Designing a nanobody against a Treponema RidA family protein

The target, a RidA family protein from an unclassified Treponema: MERVEYPDVPLLHRNPAFSQVAVVPAPATWVLVGGQNAVSEKGEIVGKDDLASQALQVRLNVERALGAAGCSWKDVVRVQVYLKTGQDPRAAFGQFAPALAQRDAPPLVGVYQVAALAHPDFLLEVSCEAVRP

The starting nanobody, numbered sequentially along its chain: EVQLVESGGGQVETGGSLRLSCQASGSLDDLYDVAWFRQRPGKEREFVATIATKNGETTYGSSVKGRFTISRDNAKSTVYLQMNSLKPEDTAVYYCYAYTDDGESWGQGTQVTVSS

Every structure and outcome here is a computed prediction, not a measurement.

1. Y32F + Y99I + D101E would impair predicted recognition of the target. True? True, and severely. In the starting binder, Tyr32 in CDR1 rests against the target's Trp73, Ala99 and Gln102. In CDR3, Tyr99 lies against target Glu63 and Trp73 and hydrogen-bonds to the Glu63 backbone, while Asp101 hydrogen-bonds to target Ser72 and forms a salt bridge with Lys74. The substitutions remove a hydroxyl, replace a ring with a branched chain and lengthen an acid. The variant has no reliable modelled pose, and the loss cannot be assigned to any one change.

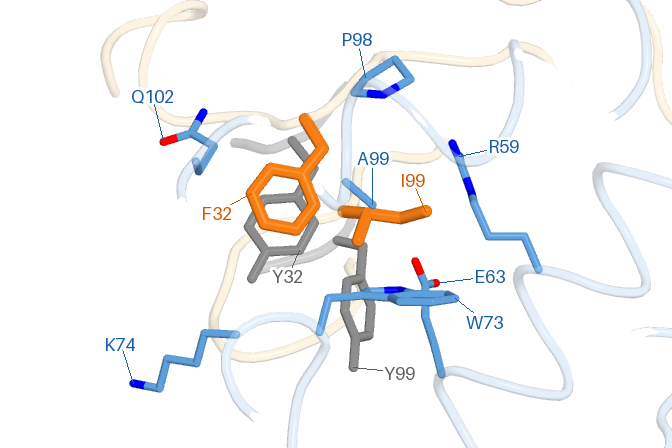
Y32F and Y99I near target Glu63, Trp73, Ala99 and Gln102, with old side chains in gray, new ones in orange and target residues in blue. These views use one predicted model apiece and draw its polar contacts as dashes; the text counts only contacts that most of the models share.

2. Is the nanobody predicted to be a worse binder after L31Y + E104L than the best design so far? Yes, much worse. Binder Leu31 in CDR1 hydrogen-bonds to target Gln102 through its backbone, which tyrosine could in principle also do. Binder Glu104 in CDR3 forms a salt bridge with target Arg64, which leucine cannot. Losing that charge pair is a plausible cause, but the model finds no convincing placement, and the larger side chain at 31 may contribute.

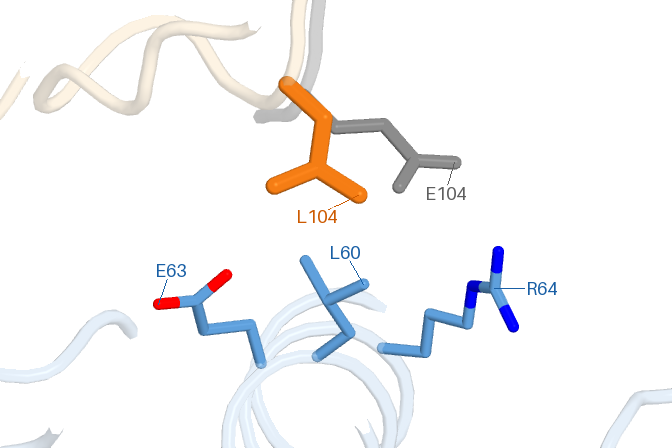
E104L beside target Leu60, Glu63 and Arg64.

3. Can you tell me whether Y32L + Y99A + D101E improves or worsens predicted binding? It worsens it greatly. These are the binder positions of step 1, now with both aromatic rings removed from around target Trp73. Alanine is too short to cover the surface that Tyr99 does, and glutamate may carry its charge too far to repeat the bonds of Asp101 with target Ser72 and Lys74. With no dependable pose, these explanations remain inferences.

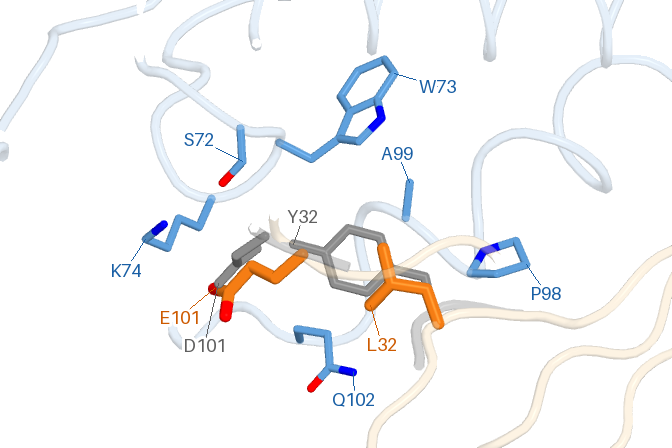
Y32L and D101E near target Ser72, Trp73, Lys74 and Gln102.

4. Could you give me your verdict on D33G + Y97T + D101P: a help, a hindrance, or neither for predicted binding? A major hindrance. Binder Asp33 in CDR1 pairs with target Arg59 and touches Pro98. Binder Tyr97 in CDR3 lies against target Leu60 and hydrogen-bonds to Glu63. Glycine has no charge, threonine has much less reach, and proline at 101 gives up the salt bridge to target Lys74 while constraining the loop. Any of these could explain why the complex is no longer modelled with confidence.

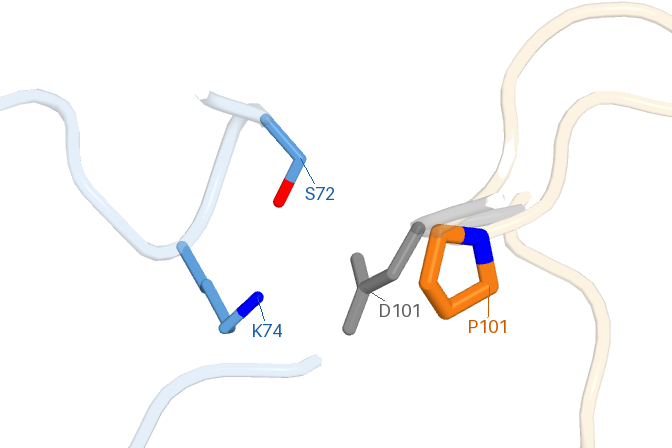
D101P beside target Ser72 and Lys74, with the variant laid onto the earlier design's pose.

5. Would you let me know whether Y32L alone tends to improve or spoil predicted binding? It tends to spoil it. Leucine keeps binder position 32 hydrophobic but lacks the flat ring that meets target Trp73, Ala99 and Gln102, and no trustworthy pose emerges. In the starting design, then, this substitution is unfavorable by itself. The drop is smaller than in step 3, suggesting that the accompanying CDR3 changes there add harm of their own.

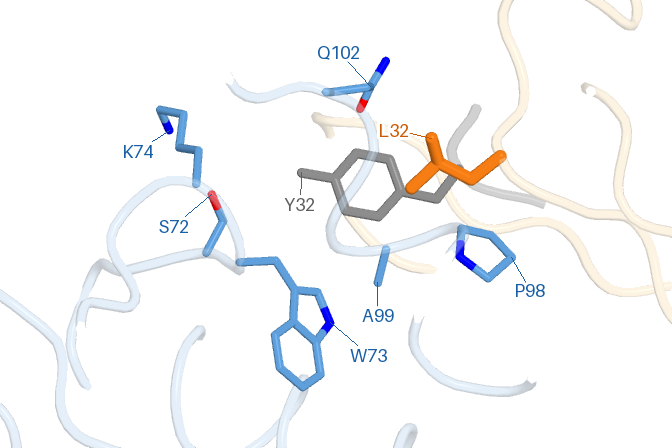
Y32L near target Trp73, Pro98, Ala99 and Gln102.

6. T53V + Y97M + D101S would impair predicted recognition of the target. True? True, by a wide margin. Binder Thr53 in CDR2 only grazes target Gln102, so it has little direct contact to lose. Methionine at 97 could still lie against target Leu60 but lacks the hydroxyl that bonds to Glu63, and serine at 101 has no charge for target Lys74. The pose becomes uncertain. Both variants that replace Tyr97 fare badly, though neither isolates it.

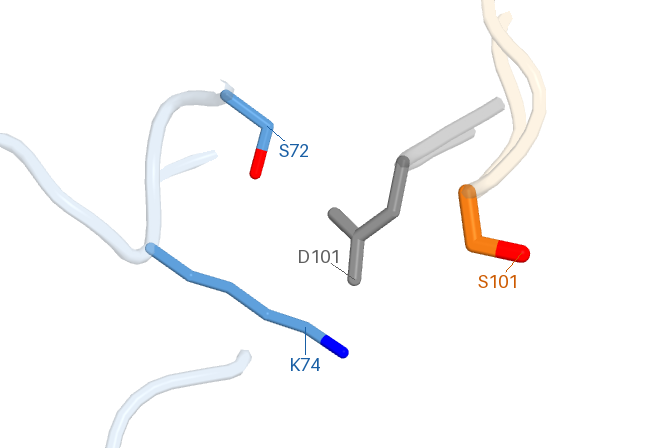
D101S beside target Ser72 and Lys74.

7. Is the nanobody expected to bind worse after T50D than the best design so far? Yes, it is expected to bind worse. Binder Thr50 in CDR2 makes only glancing contact with target Gln95, on the helical stretch that includes Pro98. So slight a contact does not explain the loss of a credible pose. One possibility is that aspartate puts a negative charge where it is partly shielded from water and has no positive partner. The starting design remains the best design so far.

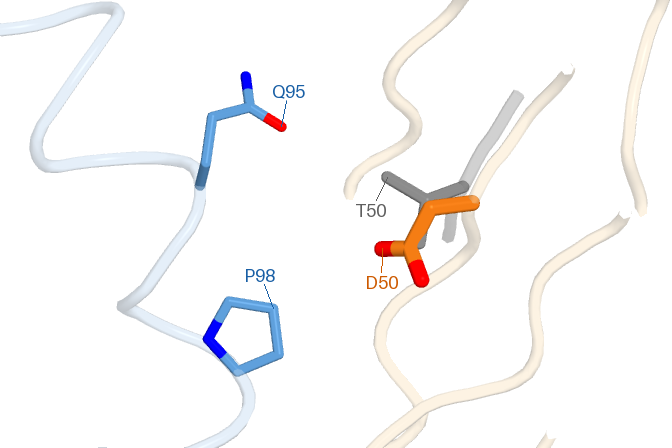
T50D near target Gln95 and Pro98.

8. Does Y32S + T59I improve or worsen predicted binding? It improves it, and both substitutions carry forward. Binder Ser32 gives up the tyrosine's contacts with target Trp73 and Ala99, keeps Gln102 and gains Pro98. In CDR2, Thr59 touches only target Gln95, whereas Ile59 reaches Gly94 as well. A larger nonpolar side chain plausibly suits the exposed helix surface at a glycine. The binder's framework Glu44 also gains contacts with target Ser40 and Val46, hinting at a small shift in seating. Neither substitution can claim the gain alone, but Tyr32 is evidently replaceable.

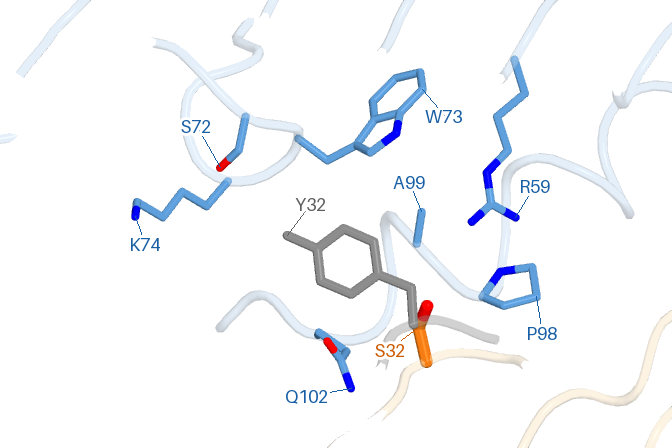
Y32S near target Trp73, Pro98, Ala99 and Gln102.

9. What is your verdict on D29G + Y99H + D101T: a predicted help, a hindrance, or neither? A large hindrance. Binder Asp29 in CDR1 scarcely meets target Gln102, but Tyr99 still lies against target Glu63 and Trp73, and Asp101 still bonds to Ser72 and Lys74. Histidine offers a smaller, more polar ring, threonine removes the charge, and glycine may loosen CDR1. The model cannot settle on a pose, so their separate effects are unknown.

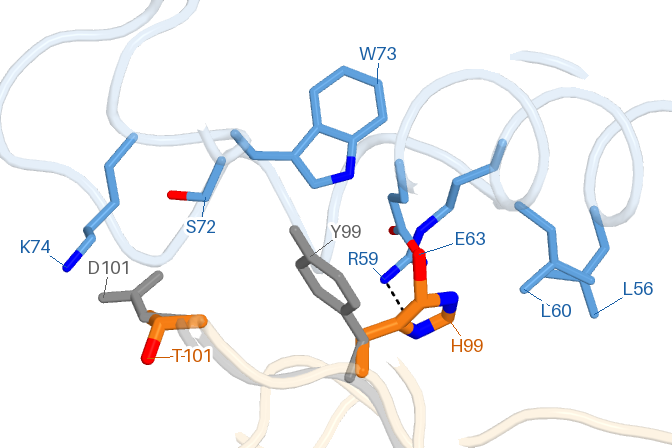
Y99H and D101T near target Glu63, Ser72, Trp73 and Lys74.

10. Please tell me whether D29Q + T50R + D101G tends to improve or spoil predicted binding. It tends to improve it, and all three join the best design so far. Where binder Thr50 only brushes target Gln95, Arg50 hydrogen-bonds to Gln95 and the Gly94 backbone and lies against Pro98. Its length and hydrogen-bond donors suit this patch, making it the likeliest contributor, though it is not tested alone. Binder Gln29 has no steady target contact. Gly101 loses the salt bridge to target Lys74 and only grazes Ser72, and binder Glu44 loses contact with target Ser40 and Lys42. Asp101 is therefore dispensable here, which cautions against blaming earlier losses on its missing charge.

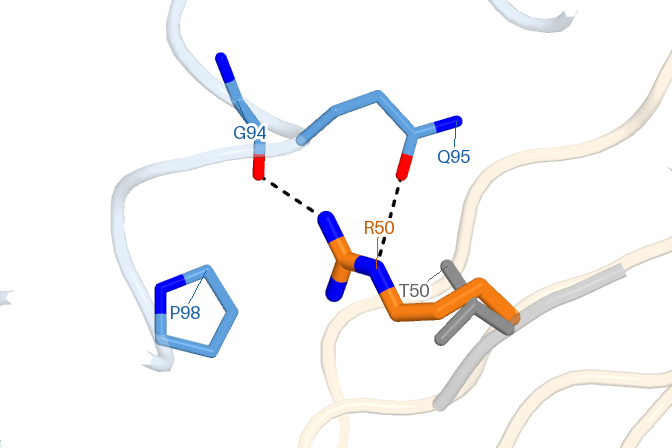
T50R beside target Gly94, Gln95 and Pro98.

11. L31R + S32L + R50L would impair predicted recognition of the target. True? True, and heavily. Binder Leu31 now has only a fleeting contact with target Gln102, while Ser32 touches Pro98 and Gln102. Leucine at 50 cannot make the arginine's hydrogen bonds to target Gly94 and Gln95, and arginine at 31 adds a charge to CDR1. No reliable pose results. The lost bonds are a reasonable suspect, but three substitutions share the outcome.

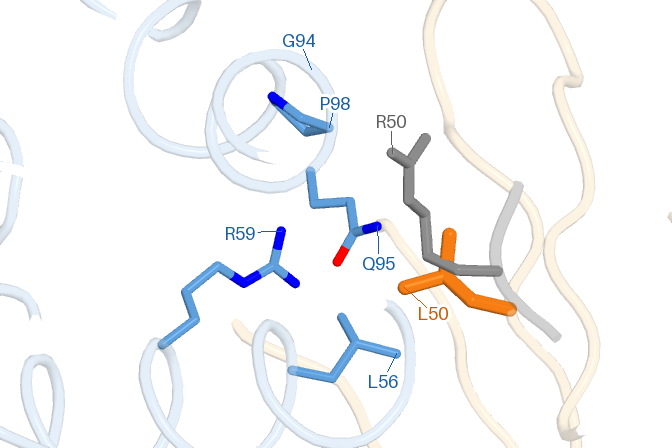
R50L near target Gly94, Gln95 and Pro98.

12. Is the nanobody predicted to bind worse after S32L alone than the best design so far? No, it is predicted to bind better, and Leu32 is kept. It touches the same target residues as serine, Pro98 and Gln102, probably with more nonpolar surface against the proline ring. Binder Glu44 regains target Ser40 and Lys42, and framework Ser62 settles against target Asp50, while binder Ala52 loses contact with Pro98. The loss in step 11 thus points to L31R, R50L or both. Leucine at 32 is unfavorable in step 5, but there it replaces tyrosine in a binder without Arg50 or Ile59, so its value appears to depend on what it replaces and what surrounds it.

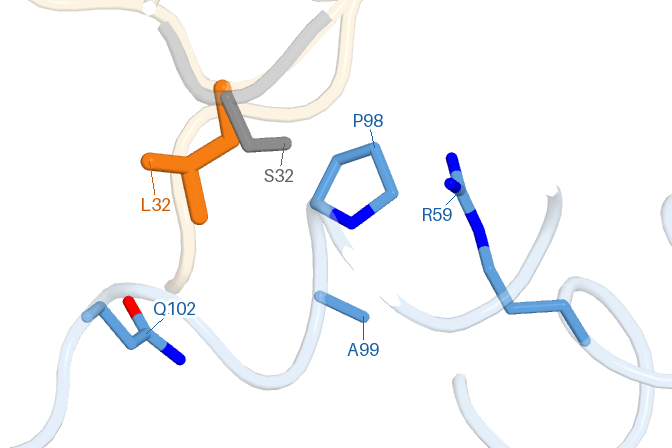
S32L near target Pro98, Ala99 and Gln102.

13. Can you say whether R50T + G101E improves or worsens predicted binding? It worsens it sharply. Returning binder position 50 to threonine removes the reach that lets arginine bond to target Gly94 and Gln95. Binder Gly101 by now hydrogen-bonds to target Ser72 through its backbone, and glutamate may disturb that close approach despite the attraction of nearby Lys74. The placement is too uncertain to tell which matters more.

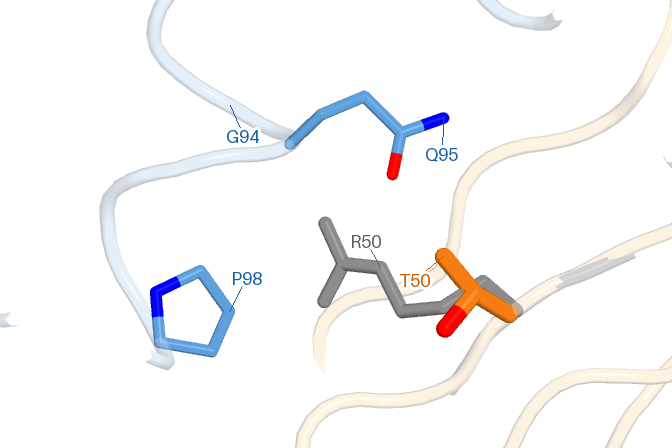
R50T beside target Gly94, Gln95 and Pro98.

14. How would you judge I59L + D102H for predicted binding: a help, a hindrance, or neither? A serious hindrance. Binder Ile59 fits against target Gly94 and Gln95, and leucine has the same size but branches differently. Binder Asp102 in CDR3 now supplies the salt bridge to target Lys74, which a mostly neutral histidine would not sustain. The modelled complex loses its definition, possibly through the missing charge pair, the altered shape or both.

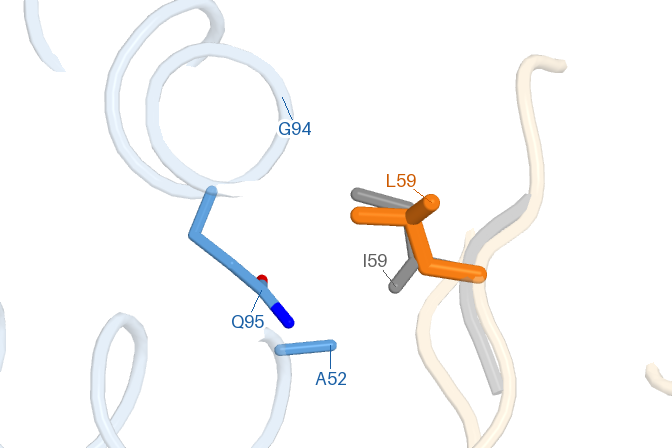
I59L near target Ala52, Gly94 and Gln95.

15. I would like to know whether Y99G tends to improve or spoil predicted binding. It tends to spoil it, and badly. Binder Tyr99 covers target Glu63, Trp73 and Ala99, whereas glycine makes only a faint contact with Arg59. Binder Leu32 picks up target Ala99, but Arg50 loses Pro98 and Glu44 loses Ser40 and Lys42. This lone substitution suggests that the ring both fills space and steadies the wider interface, consistent with the poor showing of variants carrying isoleucine, alanine or histidine there.

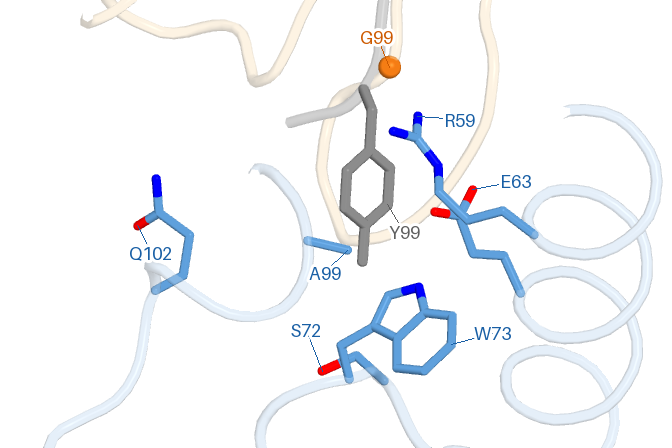
Y99G near target Arg59, Glu63, Trp73 and Ala99.

The best design overall comes from step 12 and differs from the start by D29Q + Y32L + T50R + T59I + D101G. It is predicted to bind far better than the starting nanobody, with a confidently modelled interface.

Its sequence: EVQLVESGGGQVETGGSLRLSCQASGSLQDLLDVAWFRQRPGKEREFVARIATKNGETIYGSSVKGRFTISRDNAKSTVYLQMNSLKPEDTAVYYCYAYTGDGESWGQGTQVTVSS

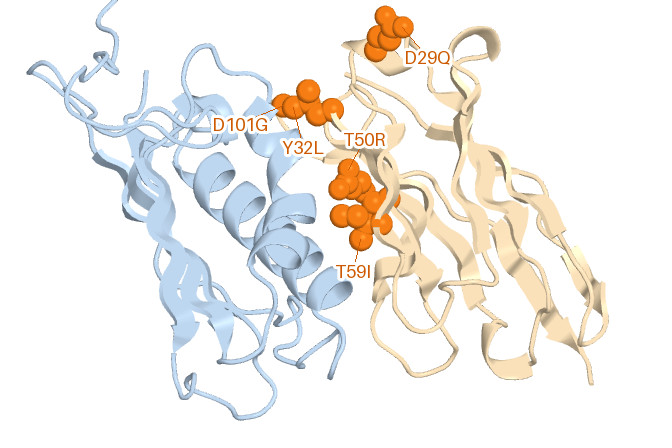
The whole final complex, with the target in pale blue, the binder in pale orange and the side chains that differ from the start as orange spheres.

The predictions favor a binder that covers the target's helical face with nonpolar side chains and well-placed polar partners. The clearest need is a large aromatic residue, tyrosine, at binder position 99 against target Glu63, Trp73 and Ala99. Along the target stretch from Gly94 to Gln102, they favor a long hydrogen-bond donor, arginine, at binder position 50, isoleucine at 59 and, in that setting, leucine at 32.

The best model also keeps binder Tyr97 against target Leu60 and bonded to Arg59 and Glu63. Binder Asp33, Asp102 and Glu104 pair with target Arg59, Lys74 and Arg64 respectively, and Gly101 offers its backbone to Ser72, though none of these is tested alone. The untested framework contributes too: Phe37 and Phe47 meet target Leu56, Ser62 bonds to Asp50, and Glu44 bonds to Ser40 despite lying near the target's own Glu44.

The predictions argue against shrinking binder Tyr99 or placing aspartate at 50. Less directly, they argue against shortening Arg50, replacing Tyr97, putting glutamate at 101, or removing the acids at 33, 102 and 104.